# Nanobody variants against N-acetylglutamate synthase

The target is N-acetylglutamate synthase from Pseudomonadota: MNLNLNNKKFVNAKNTSNGEVSHETVFNYYQVGECIEATYSGGSITNGHLLGFMTSEKTFTMAYHHINQMNELRIGECNTEIEIQANGKIKLIENWQWRNGDCSTGESILIEI

The starting nanobody, numbered sequentially along its chain, is: AVQLQASGGGFVQPGGSLRLSCAASGFVFGSGYMGWFRQAPGKEREFVSAISYDGGTTYYADSVKGRFTISRDNSKNTVYLQMNSLRAEDTATYYCAALLDFTADQRDQENYIYWGQGTQVTVSS

Co-folded model of the target and the binder:
């Protein structure tokens, strides 16, 4: 089980309508051991960051925060499943929840590029 | 940035042929599908054809099977749609699009995240 997200880039392929990440948002992932970190920006996201850790061989949990183009701070948590596609690229299946605002939940898909 | 540029549209008589091209910029297109969709005035956009990143799998809407052929030149990051035996009902704006999630339904336009501007095809006598 040598799944490693370090130095991998992702784009959003799908998100529920209550999310702010879109296909224009690029995620830069880093991983050291079980610790996972990423930065993201693009589309309606000015600057974002997440920090998390592996919860199994193919899952991790993380907390994220970003500043959107309306200068609002958005905070959330996410449980992510890691899937390797037939072409070898990673797919991240995200189940997220806002922790400010309406605290709603959503789902998204990220694809390695 | 990722950009898709469709070209090759025009006016043609029924029974004629056109070849559409979709030039892609960026490096993202090695891991999914490139597809063609079309939208006629007053109608919803519909799936036409798709091709996998390696060219090994192709899909066609039933209405175009046997008349349209999709192909791909990865050295030029370009996808082609050869349209033969054109009919009046093929009149539409044709859009090329990119889908990165290899496991997603390639016929569902919601799964395509990059879209070109489109090129007009008009089939009339």
């Amino acid at each position: 089980m040598n799944l490693n997200l370090n130095n991998k880039k992702f784009v959003n392929a799908k998100n529920t309508s209550n999310g702010e990440v879109s296909h224009e948002t690029v995620f830069n992932y880093y991983q050291v051991g079980e610790c996972i970190e990423a930065t993201y920006s693009g589309g309606s996201i000015t600057n974002g960051h997440l920090l998390g850790f592996m919860t199994s061989e193919k899952t991790f949990t993380m907390a994220y925060h970003h500043i959107n183009q309306m200068n609002e701070l958005r905070i959330g948590e996410c449980n992510t499943e890691i899937e390797i596609q037939a072409n070898g690229k990673i797919k991240l299946i995200e189940n997220w929840q806002w922790r400010n605002g309406d605290c709603s939940t959503g789902e998204s898909i990220l694809i390695e590029i | 940035a990722v950009q898709l540029q469709a070209s090759g549209g025009g006016f043609v008589q029924p029974g004629g042929s056109l070849r559409l091209s979709c030039a892609a910029s960026g490096f993202v297109f090695g891991s999914g599908y490139m597809g063609w969709f079309r939208q006629a005035p007053g109608k919803e956009r519909e799936f036409v054809s798709a091709i996998s990143y390696d060219g090994g799998t192709t899909y066609y809407a039933d209405s175009v099977k046997g008349r349209f052929t999709i192909s791909r030149d990865n050295s030029k990051n370009t996808v082609y749609l050869q349209m033969n035996s054109l009919r009046a009902e093929d009149t539409a704006t044709y859009y090329c699009a990119a889908l990165l999630d290899f496991t997603a339904d390639q016929r569902d336009q919601e799964n395509y995240i990059y879209w070109g501007q489109g090129t007009q095809v008009t089939v009339s006598s």

Every structure and binding outcome here is a computed prediction, not a measurement.

Q: Leu100, in the binder's CDR3 loop, rests against Ile111 on a target strand. What does L100V do?

A: Computed binding goes down, and the model cannot place the mutant with confidence. Valine may be too short to reach Ile111. The starting design remains the template, the best design so far and the one each mutant is made from.

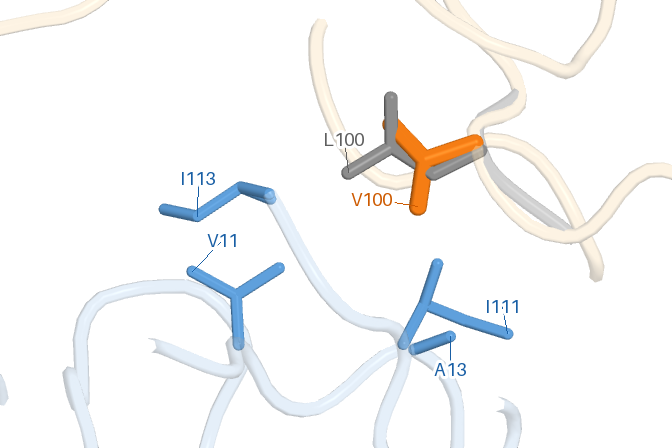
L100V overlaid on the template's pose, with the old side chain gray, the new one orange, and target Val11, Ala13 and Ile111 blue. Each close-up shows one of several predicted models, with close polar atoms joined by dashes; the description keeps to bonds found in a majority of the models.

Q: Binder Phe102, also in CDR3, touches target Ala86 and makes a backbone hydrogen bond to target Gln85. How does F102R fare?

A: It comes out behind in the prediction, with no reliable pose. A long, charged side chain may be a poor match for these uncharged target residues.

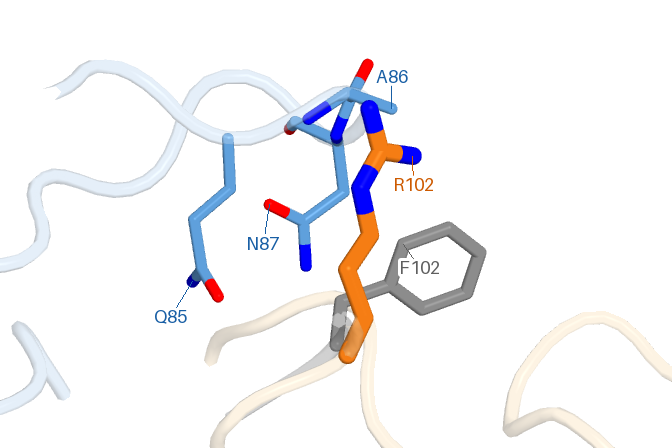
F102R overlaid on the template's pose, beside target Gln85, Ala86 and Asn87.

Q: Further along CDR3, Asn111 grazes target Lys14, while binder Ile113 lies against target Ala13 and His23, and binder Tyr114 also meets His23. What happens with N111Q/I113W/Y114F?

A: Predicted binding is reduced, and the mutant's placement is uncertain. The bulky tryptophan could crowd the site, but the three changes cannot be judged separately.

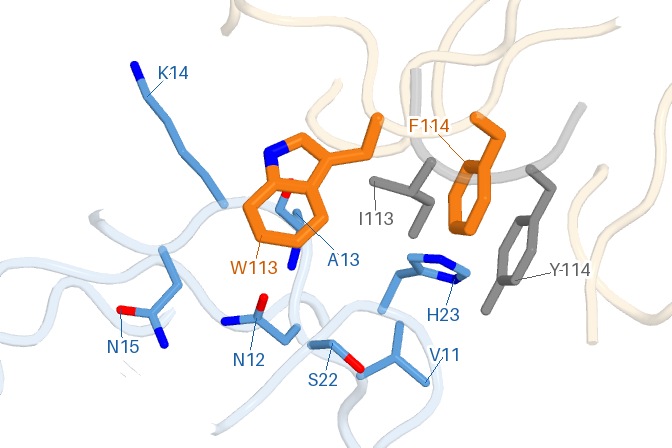
I113W and Y114F, with target residues including Val11, Ala13, Lys14 and His23.

Q: Tyr53, in the binder's CDR2, leans on Asn87 in a target loop. What is the effect of Y53F?

A: The mutant is less likely to bind, by the model, and has no dependable pose. Only the hydroxyl is removed, which suggests that a polar tip helps beside this loop.

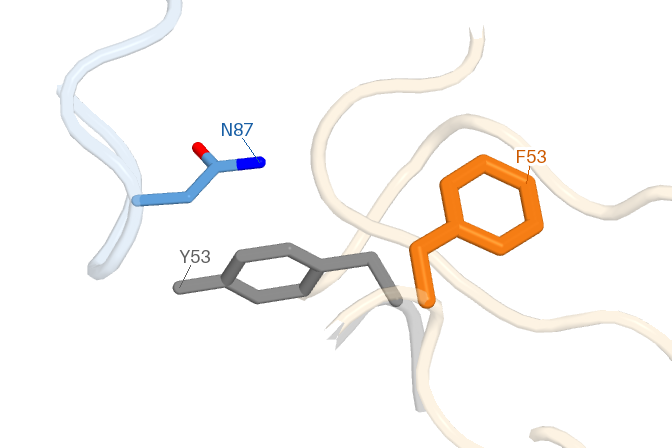
Y53F overlaid on the template's pose, next to target Asn87.

Q: Back at binder Phe102, which meets target Gln85 and Ala86, what does F102V do?

A: Computed binding goes up sharply, and this mutant becomes the template. Val102 keeps the backbone hydrogen bond and nestles against target Gln85 and Asn87. Binder Tyr53 now touches target Ala86 and hydrogen-bonds to its backbone. A compact side chain probably lets the target loop sit closer than phenylalanine or arginine allows.

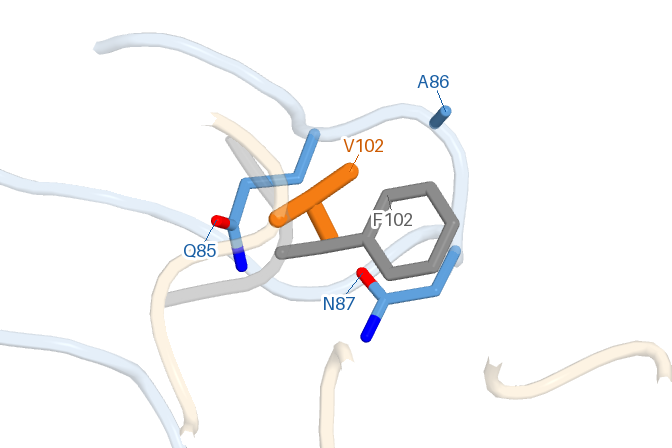
F102V beside target Gln85, Ala86 and Asn87.

Q: Binder Asp101 lies against target Lys91 and Ile111, forming a salt bridge with the lysine. How does D101W compare?

A: It falls far behind in the prediction, and no convincing pose emerges. Tryptophan removes the negative charge that pairs with Lys91 and adds considerable bulk, and either could be responsible.

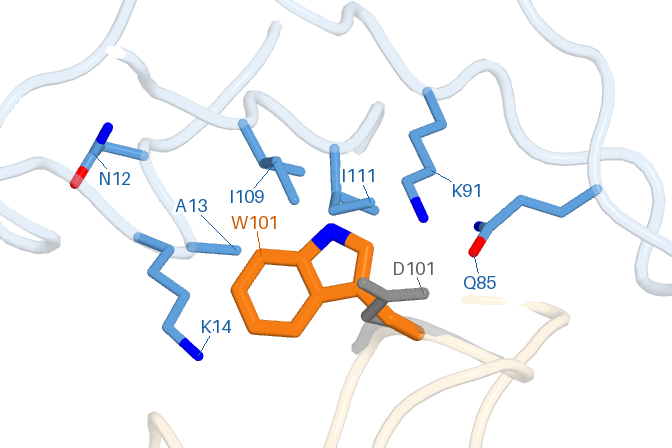
D101W overlaid on the template's pose, near target Gln85, Lys91, Ile109 and Ile111.

Q: What if L100F puts an aromatic ring where binder Leu100 meets target Ile111?

A: Predicted binding is greatly reduced, and the model cannot settle on a pose. With valine also behind, this patch seems to need a particular shape as well as a hydrophobic side chain.

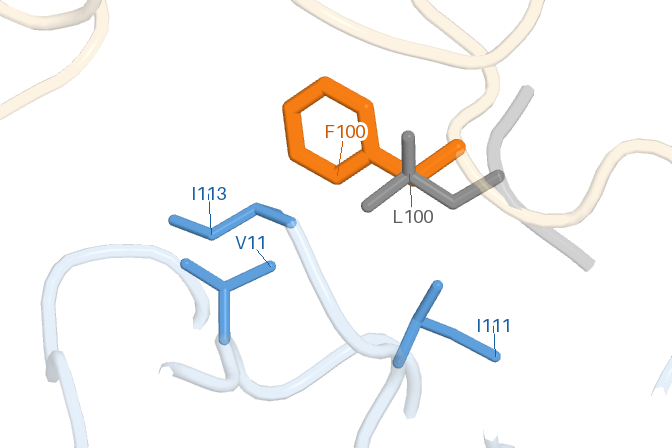
L100F with target Val11, Ile111 and Ile113.

Q: In the current template, binder Tyr114 only brushes target Val11 and His23. What follows from Y114K?

A: By the model, the mutant is much less likely to bind. Lys114 still skims His23, while binder Tyr53 no longer rests against target Ala86. These small shifts do not readily explain so large a drop.

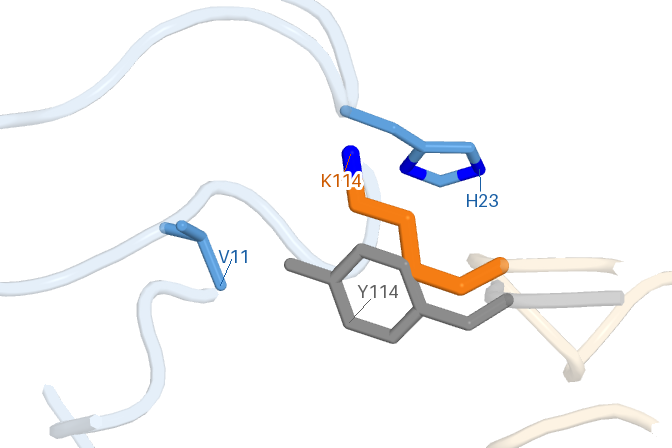
Y114K near target Val11 and His23.

Q: Binder Tyr53 touches target Ala86 and Asn87 and hydrogen-bonds to the Ala86 backbone. What does Y53L do?

A: Computed binding goes down steeply, leaving no trustworthy pose. Leucine has neither the flat ring nor the hydroxyl, and the earlier phenylalanine mutant suggests that the ring alone is not enough.

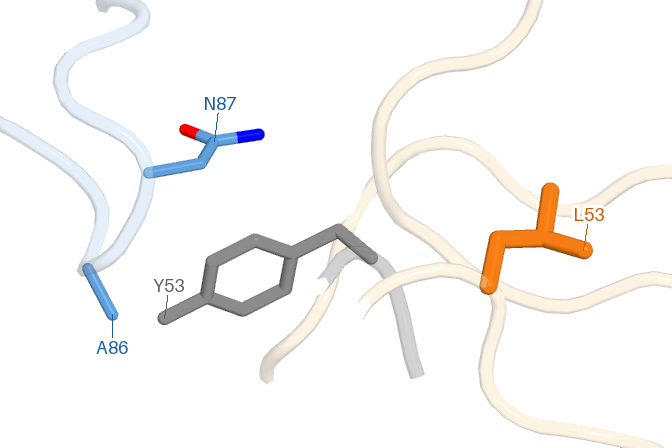
Y53L beside target Ala86 and Asn87.

Q: Thr103, in the binder's CDR3, hydrogen-bonds to target Lys91. How does T103E fare?

A: Predicted binding is improved, and the change joins the template. Glu103 forms a salt bridge with Lys91, as binder Asp101 does. It also sits near the negative charge of target Glu83, but attraction to the lysine appears to outweigh that repulsion.

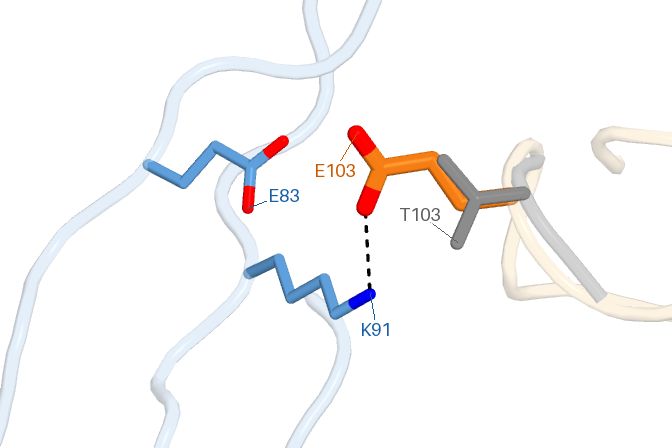
T103E with target Glu83 and Lys91.

Q: In the binder's CDR1, Phe27 rests on target Ile113 and Ser31 grazes target Asn87, while in CDR3 Asp101 meets target Lys91 and Ile111. What happens with F27L/S31Q/D101G?

A: The mutant comes out far behind in the prediction and cannot be placed reliably. Losing the Asp101 salt bridge is a plausible cause, in line with D101W, but the two CDR1 changes may contribute.

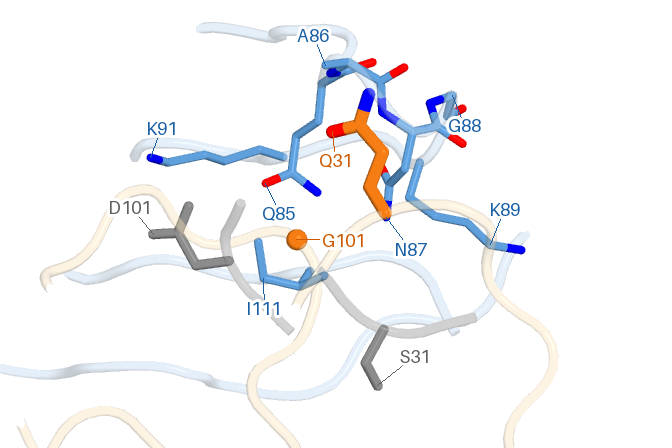
D101G and S31Q overlaid on the template's pose, near target Asn87, Lys89, Lys91 and Ile111.

Q: What does F27M do, replacing only the binder ring that rests on target Ile113?

A: Computed binding goes down. Met27 finds no lasting contact with the target. Binder Tyr53 also loses its hydrogen bond to target Ala86, and binder Val102 comes away from target Asn87. Flexible methionine may brace this region less well than a rigid ring.

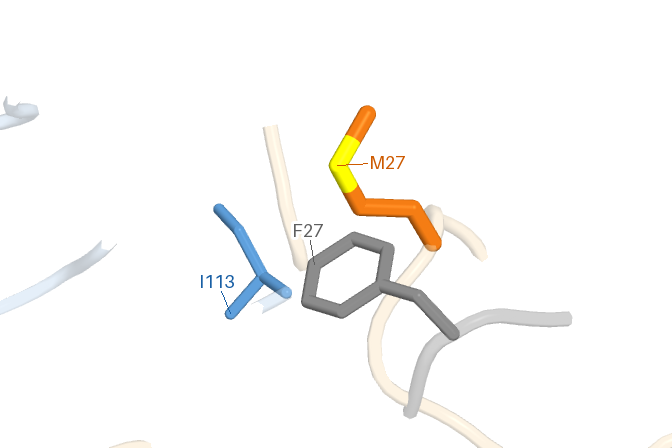
F27M near target Ile113.

Q: And F27I, which offers a branched side chain in place of the same ring on target Ile113?

A: Predicted binding is reduced. Ile27 makes no consistent contact with the target, and the other contacts hold. In this template, phenylalanine seems to reach the target in a way that neither isoleucine nor methionine does.

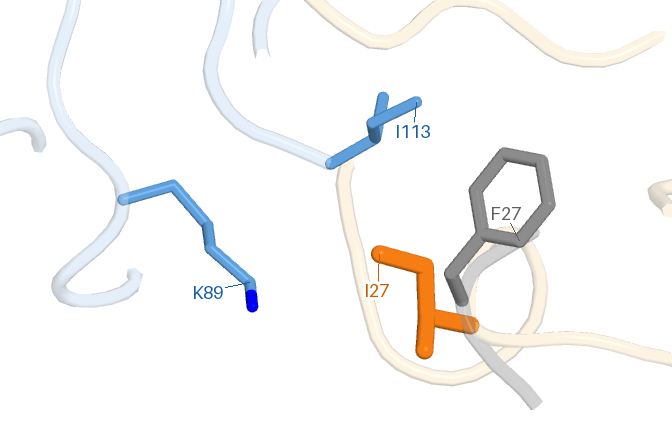
F27I with target Lys89 and Ile113.

Q: Next door, binder Val28 has no stable contact with the target. What is the effect of V28D?

A: The mutant is more likely to bind, by the model, and becomes the template. Asp28 lies against target Lys89 and forms a salt bridge with it. Binder Ser31 also meets Lys89 and gains a backbone hydrogen bond to target Asn87, and binder Ile113 reaches target Val11. The new charge pair probably helps offset what is lost, namely the contact of binder Phe27 with target Ile113 and the hydrogen bond from binder Tyr53 to target Ala86.

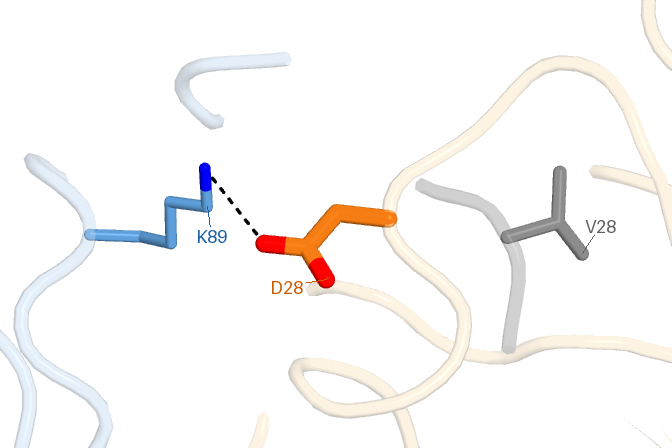
V28D beside target Lys89, with the previous binder overlaid on the new pose.

Q: Binder Val102 sits against target Gln85 and Asn87, with a backbone hydrogen bond to Gln85. How does V102R compare?

A: Computed binding goes down a long way. Arg102 keeps the hydrogen bond and the Asn87 contact but no longer fits against Gln85. Binder Ser31 loses its hold on target Asn87 and Lys89, and binder Tyr53 leaves Asn87. A new salt bridge from binder Asp108 to target Lys14 does not compensate. The long side chain likely disturbs the fit around the target loop.

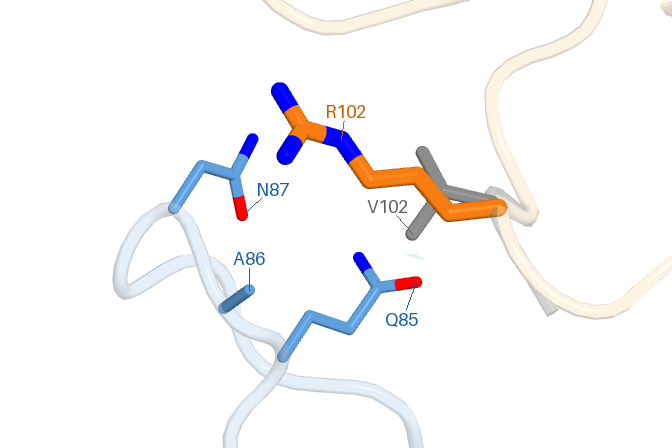
V102R beside target Gln85, Ala86 and Asn87.

Q: Binder Glu103 pairs with target Lys91, close to target Glu83. What does E103H do?

A: Predicted binding is strongly reduced. His103 rests on target Gln85 with no salt bridge, and binder Ile113 slips off target Val11. Relief from Glu83 is apparently worth much less than the charge pair with Lys91.

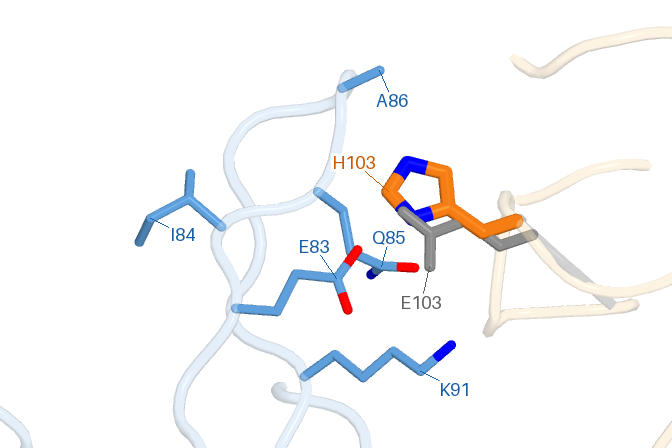
E103H among target residues including Glu83, Gln85 and Lys91.

Q: Binder Gly32, in CDR1, makes no regular target contact, binder Glu103 pairs with target Lys91, and binder Asn111 now hydrogen-bonds to target Lys14. What happens with G32V/E103D/N111A?

A: It comes out ahead in the prediction, and all three changes enter the template. Asp103 keeps the salt bridge, still near target Glu83, while Val32 and Ala111 have no steady partner on the target. Binder Leu100 gains a backbone hydrogen bond to target Gln85, and binder Asp101 lies less closely against Lys91 but stays paired with it. CDR3 may be settling into a better position, though no single change can take the credit.

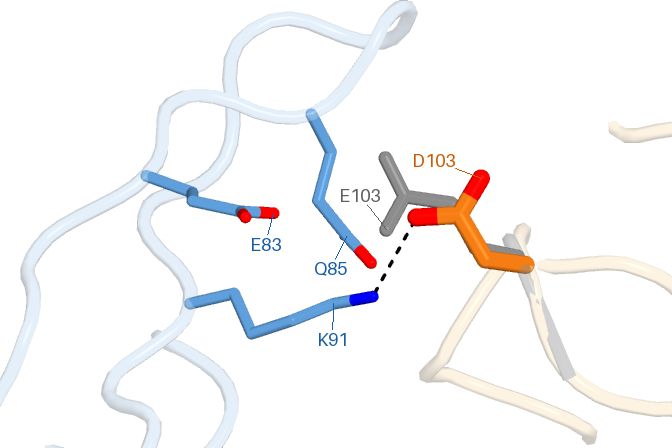
E103D with target Glu83, Gln85 and Lys91.

Q: Binder Leu100 now combines its contact on target Ile111 with a backbone hydrogen bond to target Gln85. How does L100I fare?

A: By the model, it is less likely to bind. Ile100 touches target Ala13 and Ile111, binder Asp101 and Asp103 gain hydrogen bonds to Gln85, and binder Val102 meets target Asn87. However, the backbone hydrogen bonds from binder positions 100 and 102 to Gln85 disappear, as does one from binder Glu110 to target His23, and binder Asp28 sits less snugly on target Lys89. Branching next to the backbone, which valine shares, may shift the loop out of line.

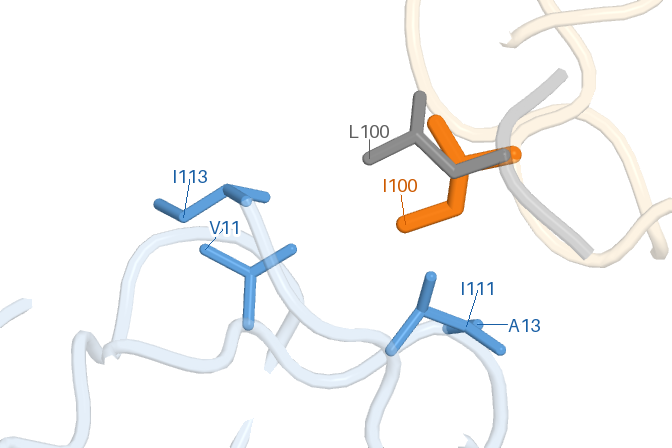
L100I with target Val11, Ala13, Ile111 and Ile113.

Q: Binder Ser31 touches target Lys89 and makes a backbone hydrogen bond to target Asn87. What does S31N do?

A: Computed binding goes down. Asn31 keeps both interactions and also presses against Asn87, so the contacts do not explain the result.

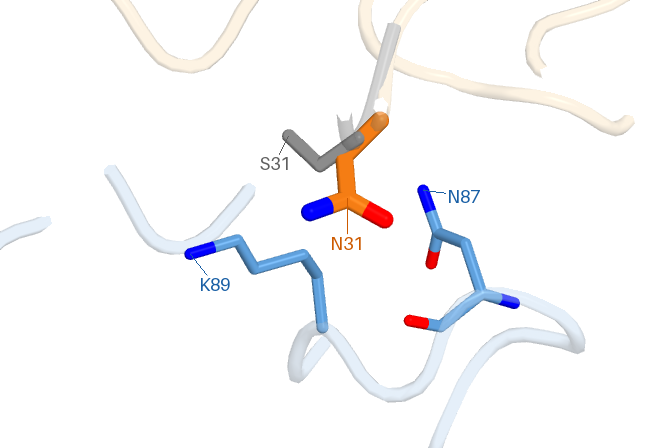
S31N beside target Asn87 and Lys89.

The best design overall carries V28D/G32V/F102V/T103D/N111A. It comes out far ahead of the start in the prediction, with a confidently modelled interface.

Its sequence is: AVQLQASGGGFVQPGGSLRLSCAASGFDFGSVYMGWFRQAPGKEREFVSAISYDGGTTYYADSVKGRFTISRDNSKNTVYLQMNSLRAEDTATYYCAALLDVDADQRDQEAYIYWGQGTQVTVSS

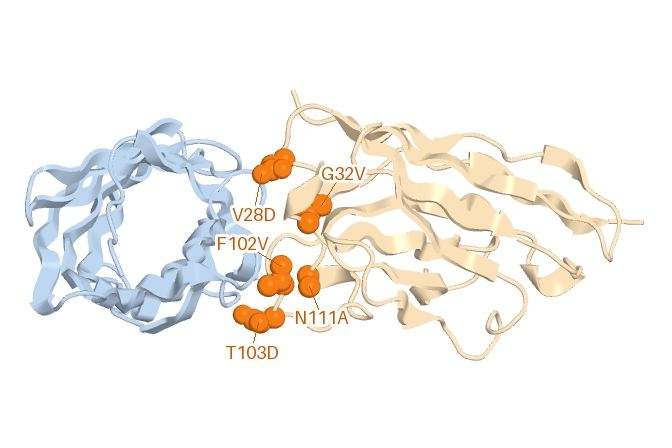
The whole final complex, with the target pale blue, the binder pale orange, and side chains that differ from the start as orange spheres.

For this target, the predictions favor acidic binder side chains facing its lysines: Asp28 for target Lys89, and Asp101 plus aspartate or glutamate at 103 for target Lys91. The acid at 103 is favored even with target Glu83 nearby.

They also favor a close fit along target Gln85 to Asn87. The binder supplies this with a compact valine at 102, tyrosine at 53, serine at 31, and backbone hydrogen bonds at 31, 100 and 102. On the hydrophobic strand surface, binder Leu100 covers target Ile111, and binder Ile113 covers target Val11 and Ala13 along with nearby His23, which binder Glu110 holds through a backbone hydrogen bond.

The model disfavors large side chains at binder position 102, changes that remove the acid at 101 or 103, and every replacement tried for Leu100 and Tyr53, however conservative. Binder Phe27 and Tyr114 are not among the main final contacts, but replacing them reduces predicted binding in earlier templates, so keeping their rings is the safer choice.